Researcher: The surface our binder covers is mostly loops, with stretches of helix and strand, and mixes nonpolar side chains with charged ones. It belongs to a cysteine-rich VLP domain-containing protein from Clostridia.

The target sequence is: MKQIISERLIDCSDQEKFVFNLICPECGKVWQSTPVAFSKAGEEPQTESKRVIFYLLYEREKQRAFTKAVEEAVQFFNLCPLCERLVCNECFLICQEIDMCLRCAERLQEAGEQVSTVNWTTQKNHYSEK

The starting minibinder, 79 residues long, is: PGRYAGLADRVETPEEMIRFIDELMDAVAELFSPDRAGLWRRKWARRRREHGNDFERLGRFARVAEFALDAQEERLRAQ

Backbone model:
């Protein structure tokens, strides 16, 4: 799971903060990681040696933020075992045989297979209590 | 039609179905990414423990695996 998330995160960082996005291919919902401020944001290194250190620190802090973003995303995305997609929690069905994304469930039903879910309320696009 | 669909329909006993599903999981390991293959293998291990004598449940799991394998082969051939 973490490996696939790390391959698909979109780097939306800038000079001030580190932030990463992940888009559900089923519903188009955009998830964004908790922004992490760059410790040297707004500073201008005055010497070549300070510039080298500045960019090394930027890349080191970005890598830490990236690892944290991968860990955050695990809570909100699901790998469909039938297809290659990572889908958000709203587009993922908990089923008795194997869990799957909504599209794969629809395709299985069109092929004549039973798709039996264990949590009918998560299949509705009504999350008023959350 | 894919080469996996319908093969589970020819299996007659739970013991044969378990062996057949083990073969399907080997195919999953060959065709799928390690993360996806891992999900299948963990779910299969759970189903085998919980429902290893339930021929109908084993058959449903097998048919879903066949569907996934056929879809994956189609995707790989389209590349």
């Amino acid at each position: 799971m973490k490996q696939i998330i790390s391959e698909r995160l979109i780097d939306c960082s800038d000079q001030e903060k580190f932030v990463f996005n992940l888009i559900c291919p089923e519903c188009g919902k955009v998830w964004q990681s908790t922004p992490v401020a760059f410790s040297k944001a707004g500073e201008e290194p005055q010497t070549e040696s300070k510039r080298v250190i500045f960019y090394l620190l930027y890349e080191r802090e970005k890598q830490r933020a990236f690892t944290k973003a991968v860990e955050e995303a695990v809570q909100f995305f699901n790998l469909c075992p039938l297809c290659e997609r990572l889908v958000c929690n709203e587009c993922f069905l908990i089923c008795q045989e194997i869990d799957m994304c909504l599209r794969c469930a629809e395709r299985l039903q069109e092929a004549g297979e039973q798709v039996s879910t264990v949590n009918w309320t998560t299949q509705k696009n009504h999350y008023s209590e959350k | 039609p894919g080469r996996y669909a319908g093969l589970a329909d020819r299996v007659e006993t739970p013991e044969e179905m378990i062996r057949f599903i083990d073969e399907l999981m080997d195919a999953v390991a060959e065709l799928f990414s390690p993360d996806r293959a891992g999900l299948w293998r963990r779910k299969w291990a759970r189903r085998r423990r919980e429902h290893g004598n339930d021929f109908e449940r084993l058959g449903r799991f097998a048919r879903v695996a066949e569907f996934a394998l056929d879809a994956q082969e189609e995707r790989l051939r389209a590349q």

How should I read the outcomes?

Modeller: Every structure and every verdict on binding is a prediction, with no experiment behind it. Each design is compared with the parent, meaning the best design so far. The first parent is the starting sequence, which cannot be placed on the target with confidence.

Researcher: What does D35L do, in the binder's second helix?

Modeller: It is computed to be unfavorable. Leucine replaces a negative charge with a nonpolar group, but neither version docks reliably, so contacts cannot explain the result.

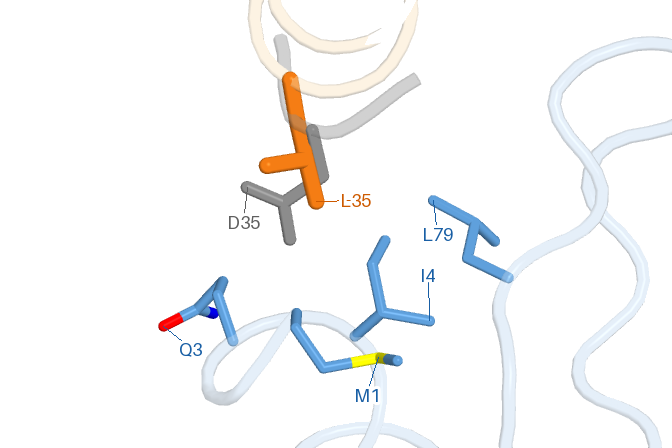
D35L near target M1, Q3, I4 and L79, with the old side chain gray, the new one orange and target residues blue. Only one of the repeated predictions is pictured each time, with dashes for its possible hydrogen bonds; the text counts only contacts that most of the models share.

Researcher: And D35G, at the same position?

Modeller: That too is computed to be unfavorable, and the placement stays uncertain. Glycine can loosen a helix, but since leucine also loses, the aspartate itself may be useful. D35 stays.

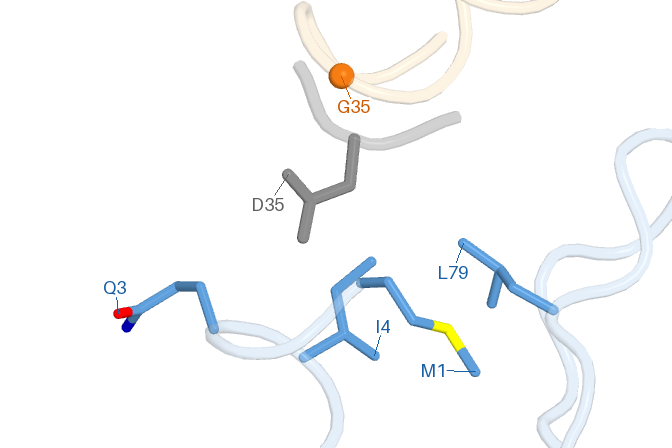
D35G beside target M1, Q3, I4 and L79.

Researcher: How about W40Y, further along that helix?

Modeller: The computed effect is unfavorable. Tyrosine is still aromatic but offers less surface than tryptophan. With no dependable pose for either, I cannot point to a lost contact.

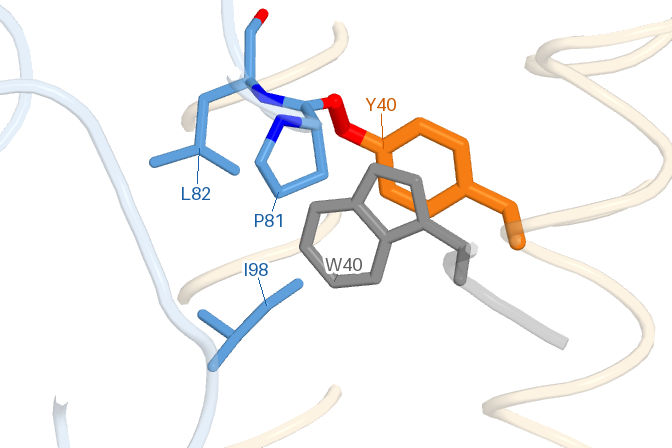
W40Y with target P81, L82 and I98.

Researcher: What happens with F67Q, in the third helix?

Modeller: This substitution is computed to be unfavorable. A nonpolar ring becomes a polar amide, and the binder still has no settled position.

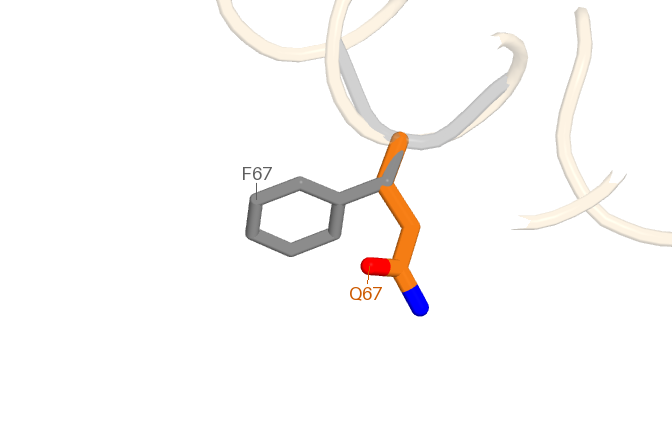
F67Q, with the old binder overlaid on the new pose and no target residue close enough to draw.

Researcher: And F67R?

Modeller: Arginine is also computed to be unfavorable, again without reliable docking. Both replacements are polar, which suggests a preference for a hydrophobic side chain here.

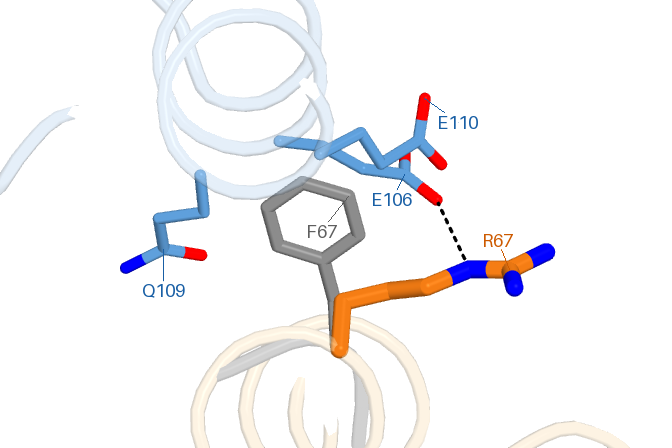
F67R near target E106, Q109 and E110, with the old binder overlaid on the new pose.

Researcher: What about A68I, next door?

Modeller: The prediction is unfavorable, so the starting sequence remains the parent. Isoleucine is bulkier and less suited to a helix than alanine, though the poses are too uncertain to show whether either property matters.

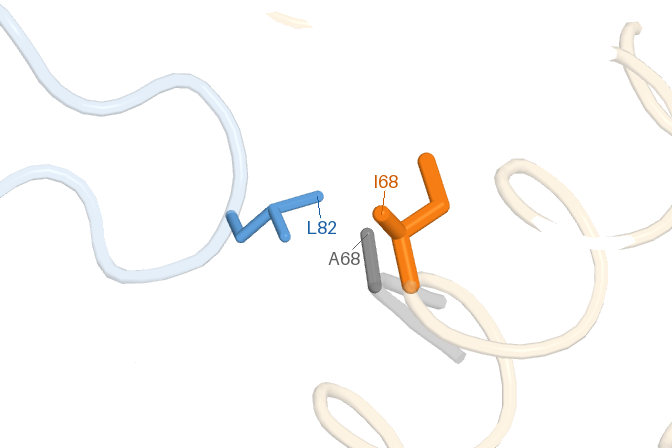
A68I beside target L82.

Researcher: Back in the second helix, how does R47Q fare?

Modeller: It is computed to be favorable, and this design becomes the parent. The binder now takes a confident pose, with its Q47 hydrogen bonding to the backbone of target Q96. A shorter, neutral side chain may fit against this loop more easily than arginine does.

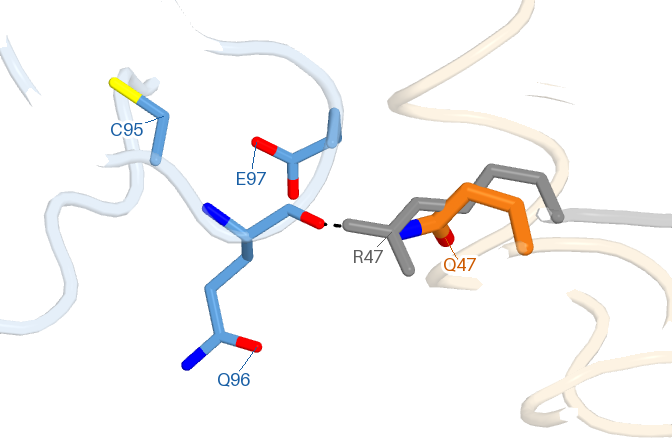
R47Q with target C95, Q96 and E97.

Researcher: What does R36K do, near the start of that helix?

Modeller: The swap is computed to be unfavorable. The parent's R36 lies against target L79, P81 and E84, hydrogen bonds to the P81 backbone and forms a salt bridge with E84. Lysine keeps the charge, yet the docking becomes uncertain, so positive charge alone seems insufficient.

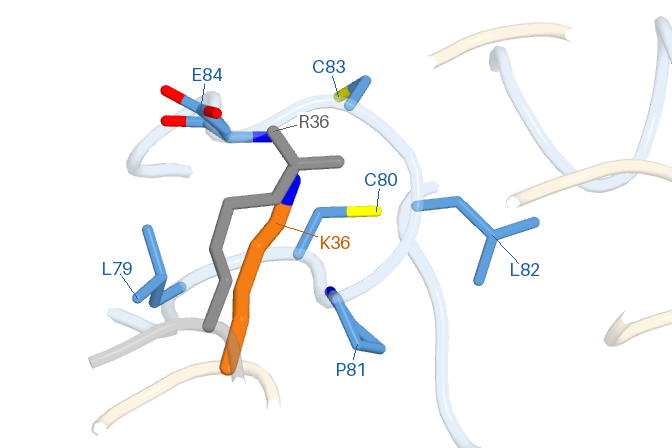
R36K along target residues L79 through E84.

Researcher: And R60H, in the third helix?

Modeller: Histidine there is computed to be unfavorable. Binder R60 rests against target E97 and forms a salt bridge with it, while the variant has no reliable placement. Histidine is shorter and mostly uncharged, so it probably cannot maintain that pairing.

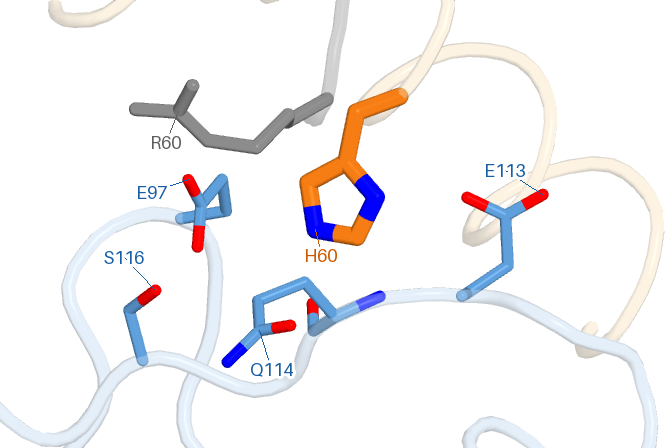
R60H with target E97, E113, Q114 and S116.

Researcher: What comes of W40M?

Modeller: It comes out unfavorable in the prediction. Binder W40 nestles against target P81, L82 and I98 and donates a hydrogen bond to the P81 backbone. With methionine, confidence in the pose is lost. Since tyrosine also loses, the site seems to suit tryptophan's broad ring and the position of its NH group.

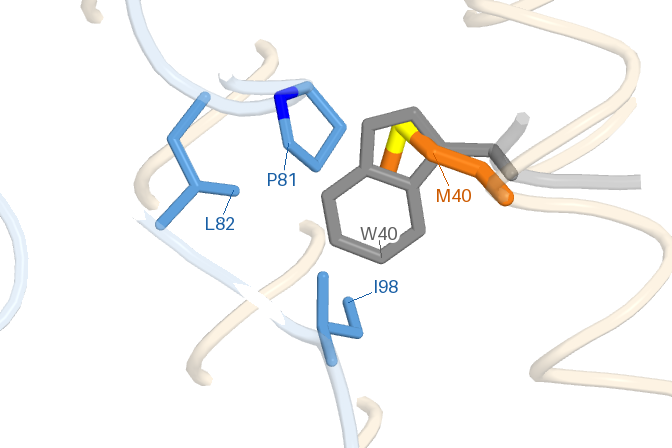
W40M beside target P81, L82 and I98.

Researcher: How does V64I compare, in the third helix?

Modeller: It is computed to be favorable and is carried forward with R47Q. Valine touches target L108, whereas isoleucine reaches target E97 as well. Its extra carbon plausibly fills space between the leucine and the nonpolar stem of the glutamate.

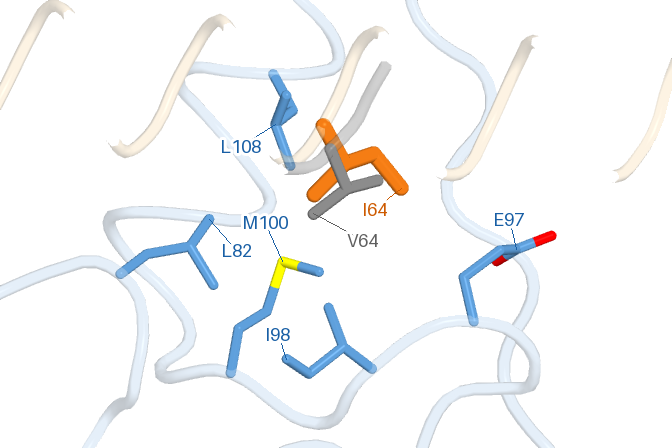
V64I among target L82, E97, I98, M100 and L108.

Researcher: What about F67N on that parent?

Modeller: The computed effect is strongly unfavorable. Binder F67 lies against target L82, R107 and L108, and with asparagine the binder no longer docks convincingly. A small amide probably cannot cover those leucines and the arginine's hydrocarbon stem, in keeping with the other polar replacements here.

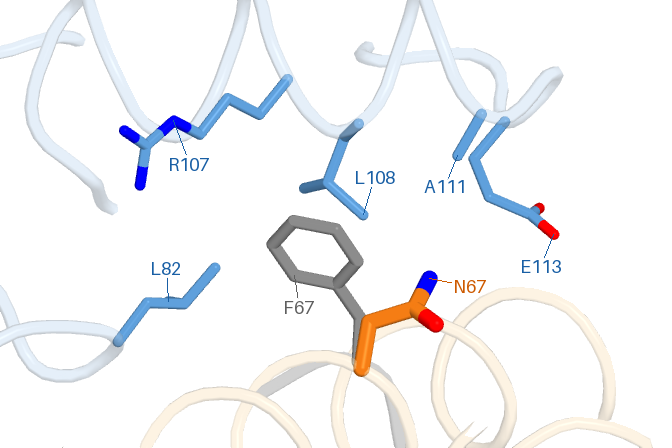
F67N overlaid on the parent's pose, with target L82, R107, L108, A111 and E113.

Researcher: And K43A, in the second helix?

Modeller: This one is computed to be strongly favorable and gives the new parent. Lysine contacts target I98 and forms a salt bridge with target D99; alanine keeps only the I98 contact. Elsewhere, binder S33 gains a hydrogen bond to target E84, and binder R46 bonds to the backbones of target Q96 and E97, while binder R57 loses its bond to Q96. The small side chain may let the helix settle against the target, outweighing the lost salt bridge.

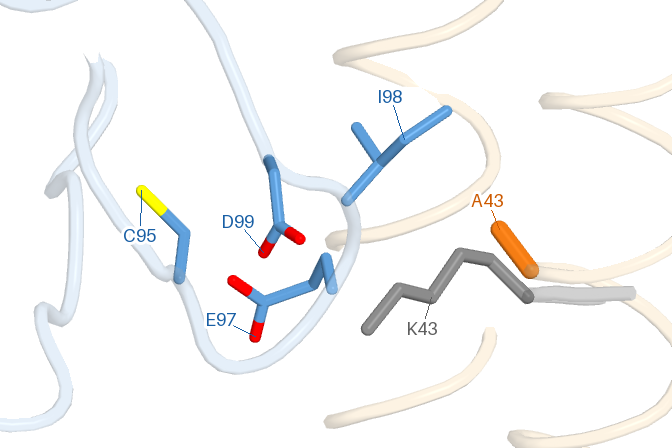
K43A with target C95, E97, I98 and D99.

Researcher: What does Q47L do?

Modeller: It is computed to be neutral, so Q47 stays. Leucine cannot hydrogen bond to the target Q96 backbone and finds no lasting contact. Binder R46 also loses its backbone bonds, and binder I64 its contact with target E97. Those losses cost little, which suggests that R47Q may owe more to removing arginine than to glutamine's bond.

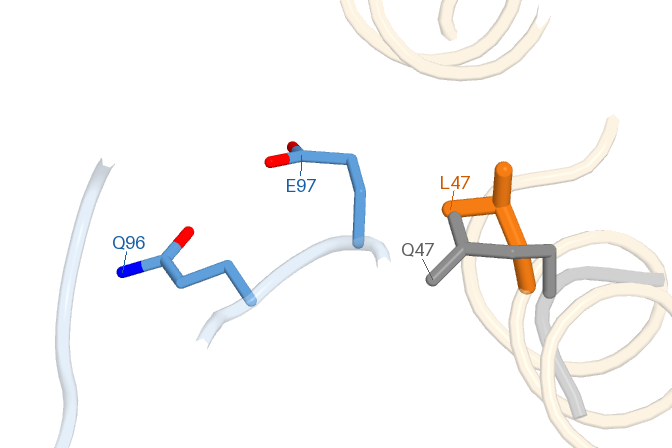
Q47L beside target Q96 and E97.

Researcher: How does R36A fare?

Modeller: Alanine is computed to be favorable and joins the parent. Arginine's salt bridge with target E84 goes, along with its packing against P81 and its bonds to the P81 and L82 backbones. Alanine simply touches E84. In return, binder F32 settles against target L82 and E84, and the backbone of binder S33 bonds to E84. Alanine seems to make room for that binder loop, whereas lysine, on an earlier parent, may have given up arginine's bonds without freeing the space.

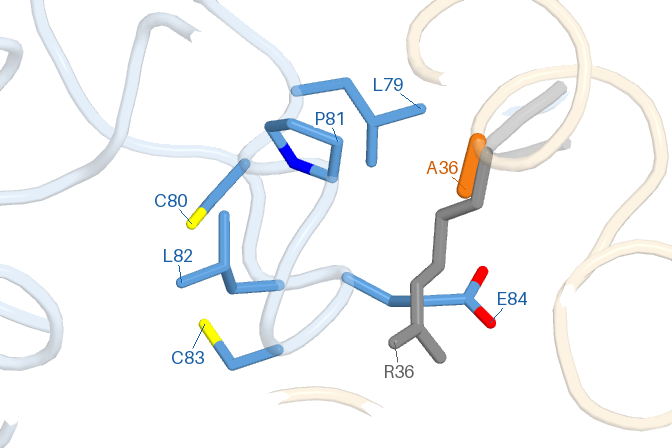
R36A along target residues L79 through E84.

Researcher: What about F61L, in the third helix?

Modeller: The computed outcome is essentially unchanged, and F61 is kept. Either side chain touches target E97, so the ring appears dispensable. Binder Q47 loses its bond to the target Q96 backbone at no evident cost.

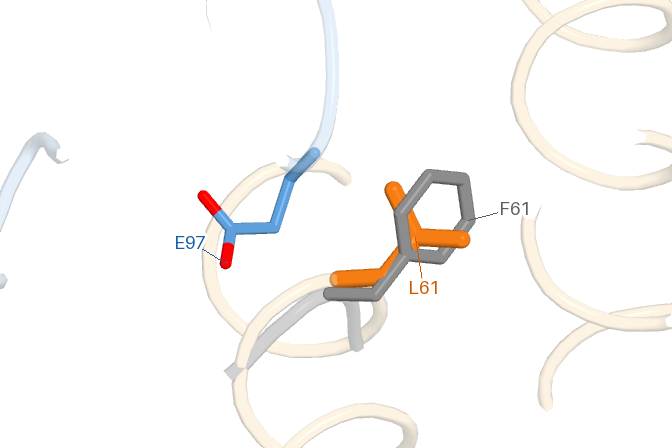
F61L beside target E97.

Researcher: And F20H, in the first helix?

Modeller: It is computed to be neutral and is not carried forward. Neither residue makes a persistent contact with the target. Binder Q72 loses its hydrogen bond to target E84, an indirect change that the contacts do not explain.

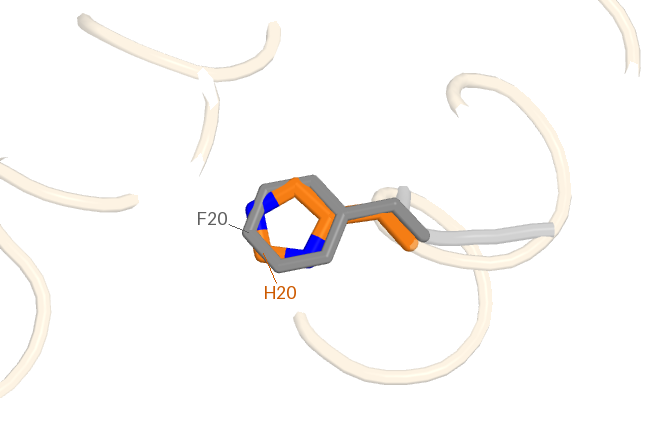
F20H, with no target residue near enough to draw.

Researcher: What happens with I64Y?

Modeller: The prediction is about level with the parent, so I64 stays. Tyrosine keeps the contacts with target E97 and L108, adds I98 and M100, and hydrogen bonds to the target Q114 backbone. Binder R57 also gains a salt bridge with E97. However, binder Q47, F61 and F67 lose their respective contacts with target Q96, E97 and A111. The larger ring may gain locally what it costs its neighbors.

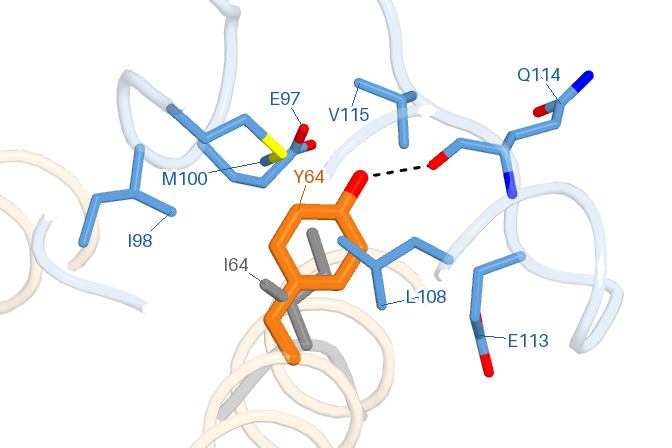
I64Y among target E97, I98, M100, L108 and Q114.

Researcher: And R63K, one position earlier?

Modeller: It is computed to make little difference, and R63 is retained. Lysine still lies against target E113 but lacks arginine's salt bridge to it, and binder Q72 loses its bond to target E84. Neither interaction seems decisive.

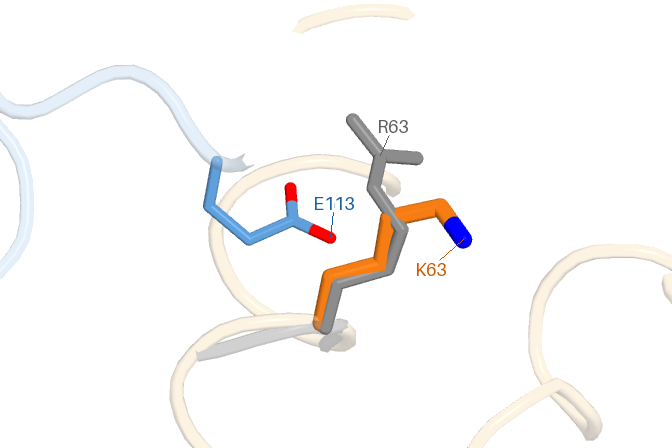
R63K beside target E113.

Researcher: Which design is best overall?

Modeller: The one carrying R36A+K43A+R47Q+V64I. It is computed to be far more favorable than the start, and its predicted interface is confident.

Its sequence is: PGRYAGLADRVETPEEMIRFIDELMDAVAELFSPDAAGLWRRAWARQRREHGNDFERLGRFARIAEFALDAQEERLRAQ

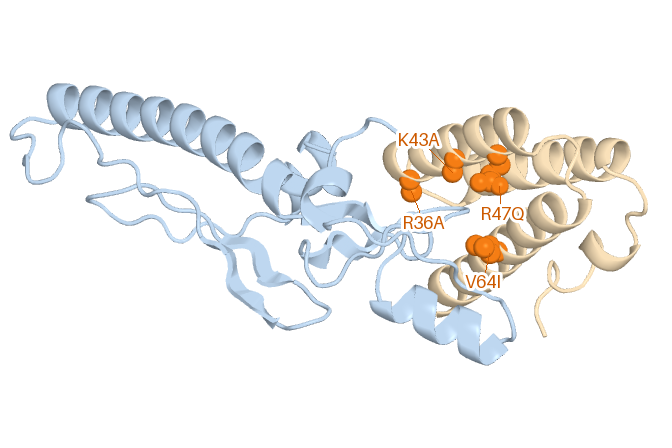
The final complex, with the target pale blue, the binder pale orange and the side chains of R36A+K43A+R47Q+V64I as orange spheres.

Researcher: So what does this target want from a binder?

Modeller: The predictions favor a hydrophobic center presented by the binder's second and third helices. That means tryptophan at 40 against target P81, L82 and I98, phenylalanine at 67 against target R107, L108 and A111, and isoleucine over valine at 64, where tyrosine does about as well. They also favor alanine at binder positions 36, 43 and 68, facing target E84, I98 and L82 respectively, probably because it allows a close approach.

Around that center, they favor keeping binder R60 paired with target E97, and binder D35, which in the final design bonds to the backbone of target M1 and touches I4. The binder's F32 and S33 meet target E84, though neither is varied here. Position 47 does better with glutamine than arginine and tolerates leucine, while 20, 61 and 63 tolerate the substitutions tried.

The predictions argue against polar residues at 67, smaller substitutes for W40 or R60, added bulk at 68, and long, positively charged side chains at 36, 43 and 47, even where one offers a salt bridge.